The target was the pentacotripeptide-repeat region of a PRORP domain-containing protein from Triticum turgidum subsp. durum.

Target sequence: MNVKFDITIVNIIIGAFYRVERNQEAKDLFAAIPANGLVPNVVTYTIMMTNLIKEGSVEEADNLFLSMEKSGCTANSCLLNHIIRRLLEKGEIVKAGNYMSKVDAKSYSLEAKTVSQLISLFSRKGKYREHIKLLPTKYQFLEEAATVE

Starting nanobody (VHH), numbered sequentially along the chain: QVQLQESGGGLVQAGGSLRLSCAASGRTVSKLSMGWFRQAPGKEREFVATVFGNFGSIVYADFVKGRFTLSRDNAKNMVYLQMNSLKPEDTAVYYCGADEGGFFGNNEKLVDYWGQGTQVTVSS

The predicted pose of the binder on its target:
């Protein structure tokens, strides 16, 4: 009854709800964070956005990103890379490209796992090869990366 | 732009009920985070209840204790606050607030659009 929750514990519980597919309960817990005297942090938003994308709610994830930044919570490299990878898994190439541009705008780098996923998807044998022009121009070199291998 | 108009305030006896309405224009209420705040004379504005747009999650302040119910009517583009078991300490100006897709919870500084307020007075 008197257990004091901090945002780290709440993040774990939100993640746990998503792992057992109790998605609405995860959303309700997120919504209750401010009323319990807590502030969502970048980890909170990462958990929410990745799971929204996983469930197919891509537009809701975009809306949540805008809300995060409006609240003063700044996206970090980890969040952006997680979101990019989830969007690519869903075939959301244009939206993934938009987040890749945010990585560039913040002077962050794509993580090795994200680069590996892009090479796998957009190389000569990649399932999205024909869609490489949907990525920002600076990443269109990926078409040739597999040729060098 | 979003415009908000409150209605339904008035004078009521303790134990009575009122239903506040907030009409939104310029955007559907299902795409807005909307909520109610109140300000008693000489006090700071305080959170009452919010509904988060795309999630549909509703959060109430602790003092509500089940006496108030927030709801939306998408067909009429309205948000309602049903207030039951009213007490004299519920006397305040009640404001409707909204944000486009945002999450403001109980933080009034994140509210983008405010109504003009409606007076609720609860007599003994």
């Amino acid at each position: 009854m008197n257990v004091k929750f901090d945002i780290t514990i709440v993040n774990i519980i939100i993640g746990a709800f998503y792992r057992v597919e109790r998605n609405q309960e995860a959303k309700d817990l997120f919504a209750a964070i401010p009323a319990n005297g807590l502030v969502p942090n970048v980890v909170t938003y990462t958990i929410m956005m990745t799971n929204l994308i996983k469930e197919g709610s891509v537009e809701e994830a975009d809306n949540l990103f805008l809300s995060m930044e409006k609240s003063g919570c700044t996206a970090n490299s980890c969040l952006l890379n997680h979101i990019i990878r989830r969007l690519l898994e869903k075939g959301e190439i244009v939206k993934a490209g938009n987040y890749m541009s945010k990585v560039d705008a913040k002077s962050y780098s794509l993580e090795a796992k994200t680069v590996s996923q892009l090479i796998s998807l957009f190389s000569r044998k990649g399932k999205y090869r024909e869609h490489i022009k949907l990525l920002p121009t600076k990443y269109q070199f990926l078409e040739e990366a597999a040729t060098v291998e | 732009q979003v415009q908000l108009q409150e209605s339904g305030g008035g004078l009521v006896q303790a134990g009575g009920s009122l239903r506040l309405s907030c009409a939104a224009s310029g955007r559907t209420v299902s795409k807005l985070s909307m909520g109610w705040f109140r300000q008693a004379p000489g006090k700071e504005r305080e959170f009452v209840a919010t509904v988060f747009g795309n999630f549909g999650s509703i959060v109430y302040a602790d003092f509500v204790k089940g006496r108030f119910t927030l709801s939306r009517d998408n067909a009429k583009n309205m948000v309602y606050l049903q207030m039951n078991s009213l007490k004299p300490e519920d006397t305040a100006v009640y404001y409707c607030g909204a944000d486009e897709g945002g999450f403001f919870g109980n933080n009034e500084k994140l509210v983008d659009y405010w109504g003009q307020g409606t007076q609720v007075t609860v007599s003994s």

All structures and effects on binding described here were computed predictions, not experimental measurements.

## Candidate 1: N54R

The N54R change was predicted to hurt binding severely. Binder N54, in CDR2, had rested against target E60, and with arginine there the complex could not be modelled reliably. A positive charge might seem to suit that glutamate, but the long side chain may not have fitted. The starting sequence remained the working design.

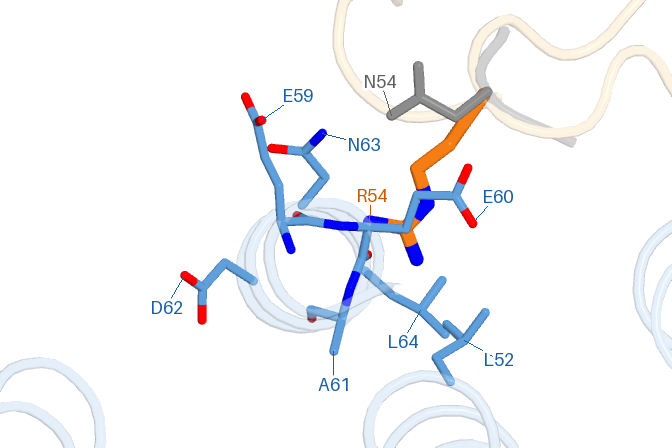
N54R overlaid on the earlier pose, with the old side chain gray, the new one orange, and target residues including L52, E60 and L64 blue. The close-ups each come from a single predicted structure, whose polar contacts are dashed; only those that persist from model to model count as bonds in the text.

## Candidate 2: G102N

Binding was evaluated for G102N, which weakened it in the prediction. G102 in the binder's CDR3 had only grazed target S67, and the variant had no dependable binding position. The loop may have needed glycine's small size or backbone freedom, so the mutation was dropped.

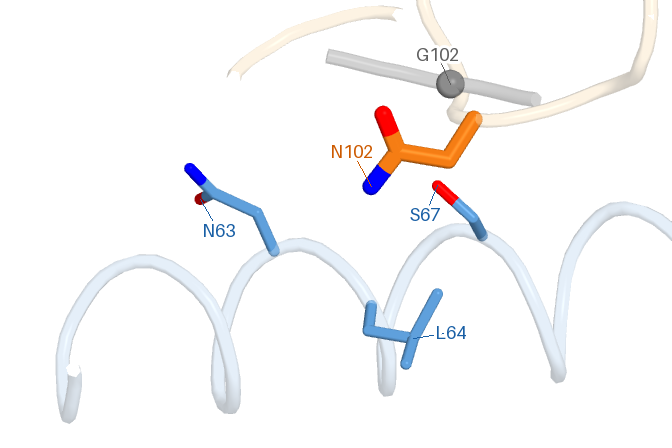
G102N with target N63, L64 and S67.

## Candidate 3: S57G

S57G was flagged for a large predicted affinity loss. Binder S57, in CDR2, had both touched and hydrogen-bonded to target D28. Glycine removed the hydroxyl, a good partner for a carboxylate, which may explain why no convincing complex emerged. Serine stayed.

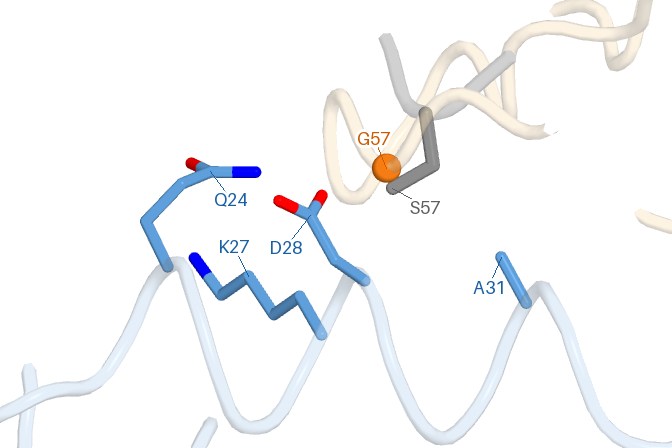
S57G with target Q24, K27, D28 and A31.

## Candidate 4: F52M

The F52M change helped predicted binding. At this CDR2 position, phenylalanine had contacted target A31, whereas methionine reached both F30 and A31. Its flexible, nonpolar chain may have followed that hydrophobic patch more closely in this version of the binder. F52M entered the working design.

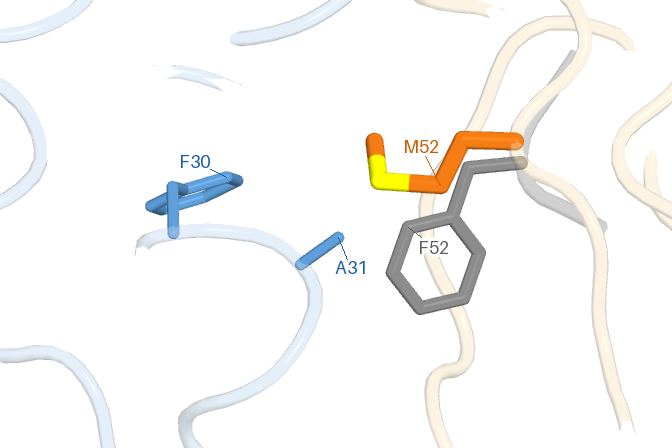
F52M with target F30 and A31.

## Candidate 5: G105L+N106D

Binding was computed for G105L+N106D, which hurt it badly. In the binder's CDR3, G105 had lightly brushed target P34, while N106 had leaned on that proline and hydrogen-bonded to its backbone. The variant could not be placed with confidence.

Leucine may have crowded the loop, and aspartate lacks the amide with which asparagine can donate a bond to a backbone carbonyl. Neither mutation was tried alone, so the cause stayed unresolved, and both were discarded.

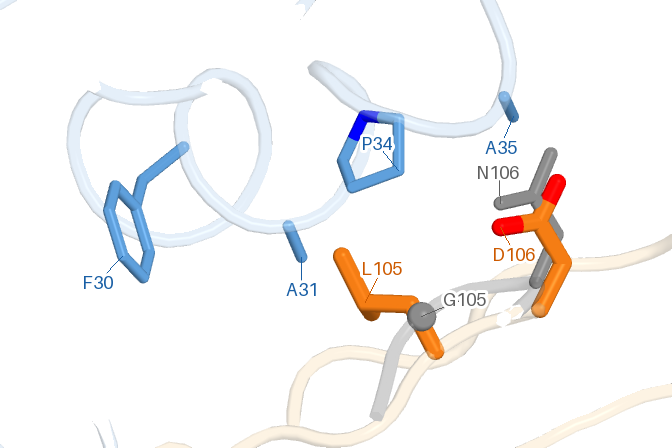
G105L+N106D with target F30, A31, P34 and A35.

## Candidate 6: S57T

S57T drew a flag for a steep drop in predicted affinity. In the working design, binder S57 hydrogen-bonded to target Q24 and D28. Threonine kept a hydroxyl yet gave no reliable complex, suggesting that its extra methyl group crowded the site or turned the hydroxyl away. It was not adopted.

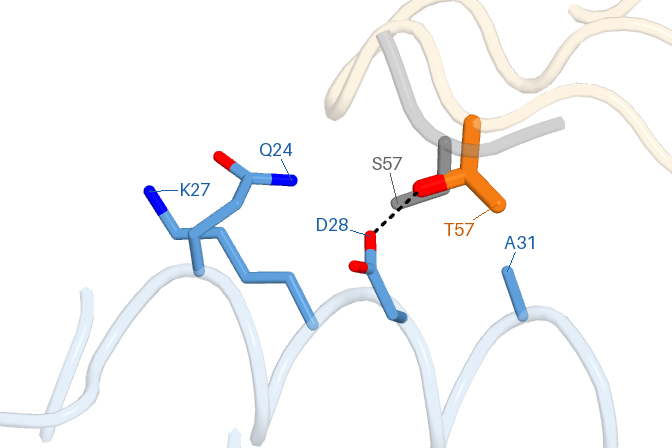
S57T with target Q24, K27, D28 and A31.

## Candidate 7: F55L+D112Q

The F55L+D112Q change was expected to weaken binding greatly. Binder F55, in CDR2, had nestled among target K27, F30, M48 and L52, with its backbone hydrogen-bonded to Q24. Binder D112, in CDR3, had formed a salt bridge with target K70.

The variant's position on the target was uncertain. Leucine offered less hydrophobic surface and glutamine lacked the negative charge, and either could have contributed. The working design kept F55 and D112.

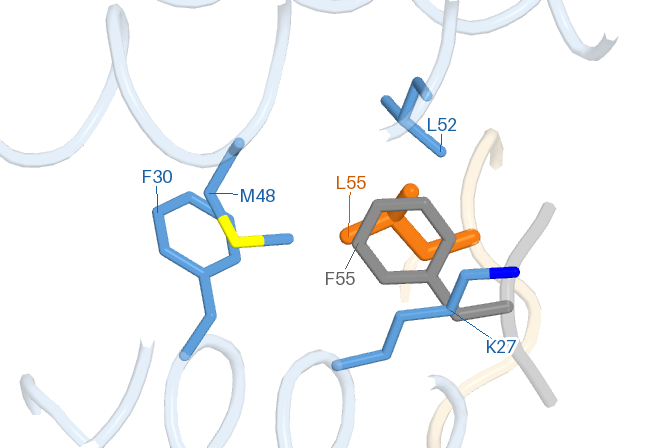
The F55L mutation with target K27, F30, M48 and L52.

## Candidate 8: G101L

Binding was modelled for G101L, which improved it greatly. Binder G101, in CDR3, had scarcely reached target N63, but leucine lay against N63, L66 and S67 along a target helix. Binder F103 shifted too: it left target A31 and P34, lost its backbone hydrogen bond to S67, and settled against N63, L64 and S67.

The gain plausibly came from covering this helix with two large nonpolar side chains, each meeting a target leucine. G101L joined F52M in the working design.

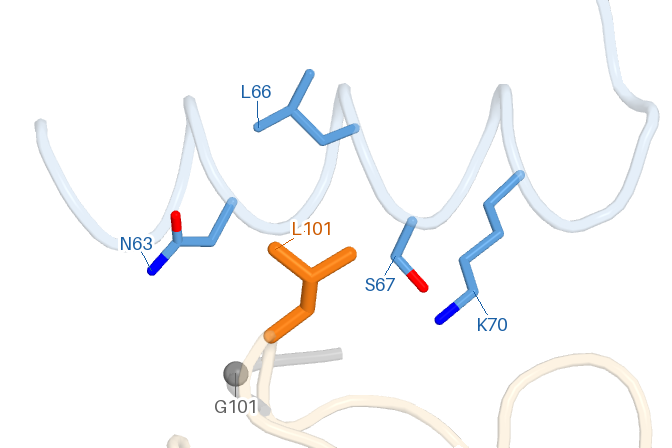
G101L with target N63, L66, S67 and K70.

## Candidate 9: L101P

L101P was flagged for a predicted affinity loss. Proline still touched target N63, L66 and S67, but binder N106 lost its hydrogen bond to the backbone of target P34. Proline restricts the backbone, so it may have altered the loop farther along even as local contacts survived. Leucine was retained.

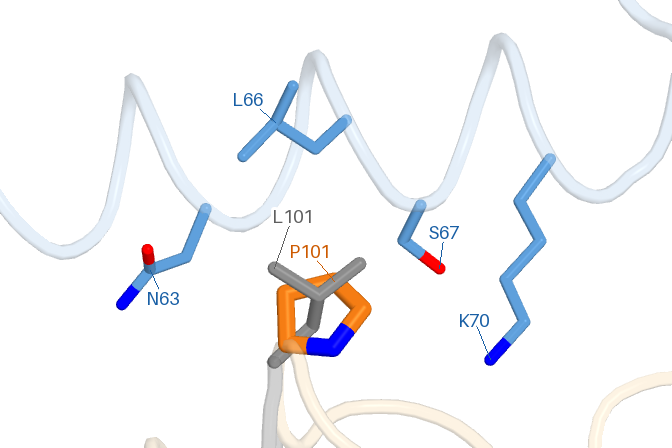
L101P with target N63, L66, S67 and K70.

## Candidate 10: N54S

The N54S change was roughly neutral for predicted binding. Binder N54 had packed against target E60, and serine hydrogen-bonded to it instead. One modest interaction apparently replaced another, suggesting that this position accepted a compact polar residue more readily than arginine. The working design kept N54.

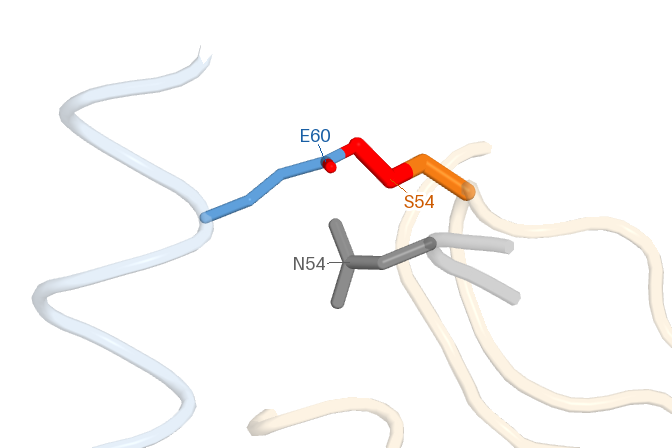
N54S with target E60.

## Candidate 11: S57G

Binding was evaluated for S57G in the design now carrying M52 and L101, and was predicted to fall sharply. Binder S57 had still been touching and hydrogen-bonding to target D28, and glycine again left no trustworthy arrangement. The added CDR3 contacts apparently could not make up for losing the serine, which stayed in place.

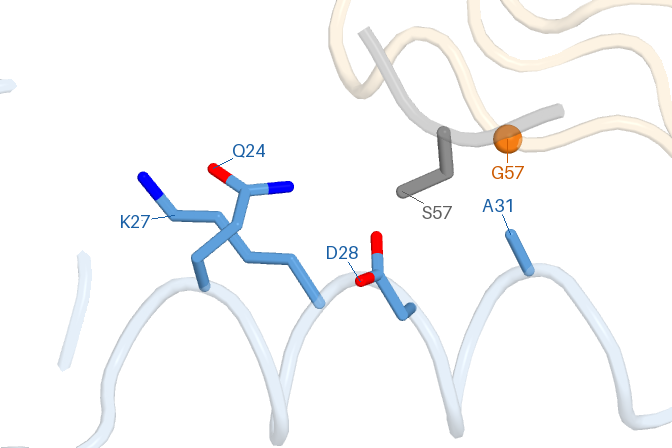
S57G with target Q24, K27, D28 and A31.

## Candidate 12: S33G+M52F

S33G+M52F earned a flag for a predicted affinity gain. Binder position 33, in CDR1, made no persistent target contact as either serine or glycine. Restoring binder F52 kept the contact with target A31 and gave up F30. Elsewhere, binder F55 and F103 both gained contact with target E60, while binder D99 lost its salt bridge to target K70.

Methionine had been preferred while S33 was present, so glycine may have made room for the ring or let the loops settle differently. S33G was never tried alone, however, and the gain could be assigned only to the pair. Both were carried forward, leaving the working design as S33G+G101L relative to the start.

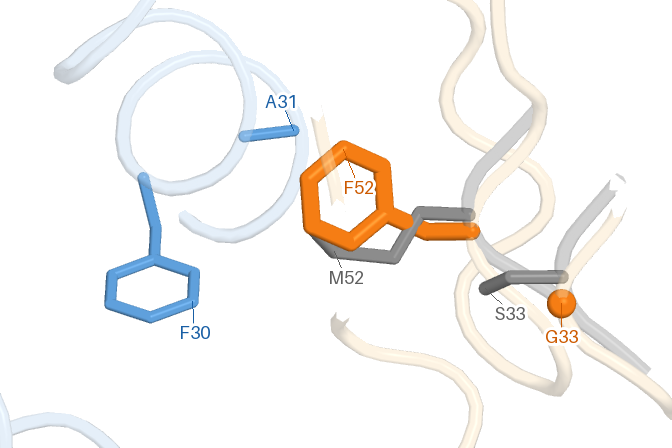
S33G+M52F with target F30 and A31.

## Candidate 13: S57M

The S57M change did heavy damage to predicted binding. Methionine could not reproduce the hydrogen bond from binder S57 to target D28, and no well-defined complex was obtained. Together with glycine and threonine, this suggested a need for both serine's hydroxyl and its small size. The mutation was rejected.

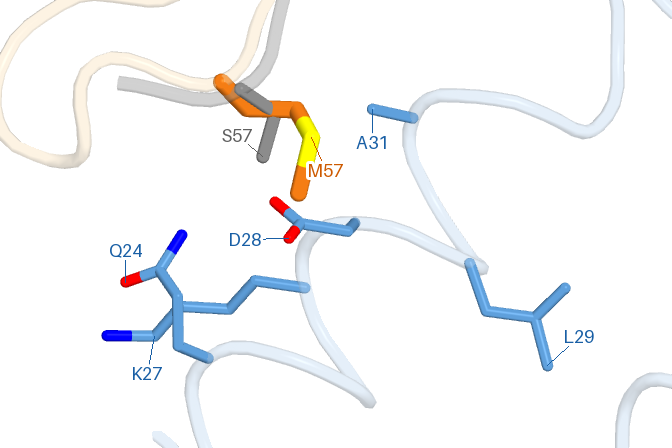
S57M overlaid on the earlier pose, with target Q24, K27, D28, L29 and A31.

## Candidate 14: F55L

Binding was computed for F55L alone, which reduced it drastically. Leucine preserved the backbone hydrogen bond to target Q24 and the contact with K27, but lost F30, M48, L52 and E60. Binder F103 also lost touch with target E60.

The aromatic ring apparently filled a hydrophobic site that leucine could not span. F55L might therefore have been enough to account for candidate 7, leaving the effect of D112Q unknown. F55 was kept.

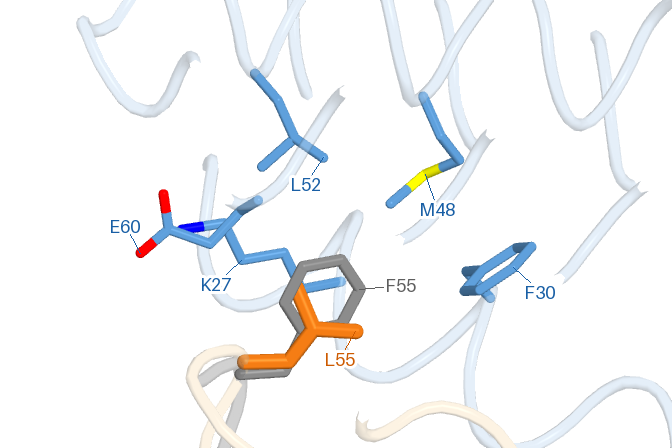
F55L with target K27, F30, M48, L52 and E60.

## Candidate 15: F52V

F52V was flagged for lower predicted affinity. Valine touched target A31 just as phenylalanine had, so the contacts did not explain the loss. Being shorter than phenylalanine or methionine, it may have filled the space less well. The working design was unchanged.

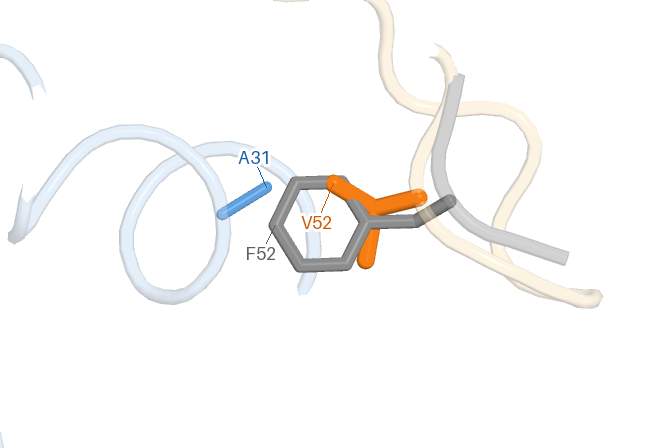
F52V with target A31.

## Candidate 16: N54D+F55S

The N54D+F55S change was predicted to hurt binding severely. Binder N54 had touched target E60, while binder F55 had covered target K27, F30, M48, L52 and E60. The variant could not be positioned reliably. Losing the ring was a likely cause, given F55L, although aspartate may also have been repelled by E60. The effects were not separated, and neither mutation was kept.

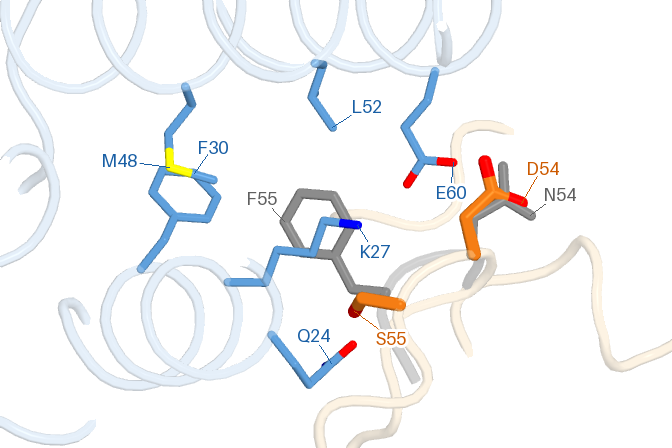
N54D+F55S overlaid on the earlier pose, with target Q24, K27, F30, M48, L52 and E60.

## Final design

Candidate 12 was the best overall, with far better predicted binding than the start and a confidently modelled interface. It carried S33G+G101L, position 52 having returned to phenylalanine.

Final sequence: QVQLQESGGGLVQAGGSLRLSCAASGRTVSKLGMGWFRQAPGKEREFVATVFGNFGSIVYADFVKGRFTLSRDNAKNMVYLQMNSLKPEDTAVYYCGADELGFFGNNEKLVDYWGQGTQVTVSS

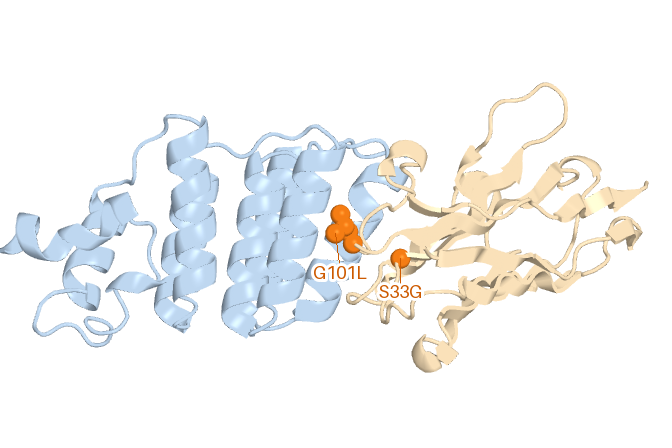
The final complex, with the target pale blue, the binder pale orange and the changes S33G+G101L as orange spheres.

## What the predictions favored

In the binder's CDR2, the predictions favored an aromatic F55 against the hydrophobic target residues F30, M48 and L52, and the small, hydroxyl-bearing S57 beside target D28. Binder position 52 suited a sizeable nonpolar residue over target A31, with phenylalanine alongside binder G33 the best combination tried. Position 54 accepted asparagine or serine next to target E60.

In CDR3, they favored leucine at 101, which joined F103 on the target helix spanning N63 to S67, with glycine retained at 102. The final design also kept hydrogen bonds from binder N106 to the backbone of target P34 and from the backbone of binder L110 to target K70, plus the salt bridge from binder D112 to K70. The individual worth of these bonds was not isolated.

The predictions argued against shrinking F55, replacing S57, or introducing arginine at 54, valine at 52, proline at 101, asparagine at 102 or the pair G105L+N106D into the binder.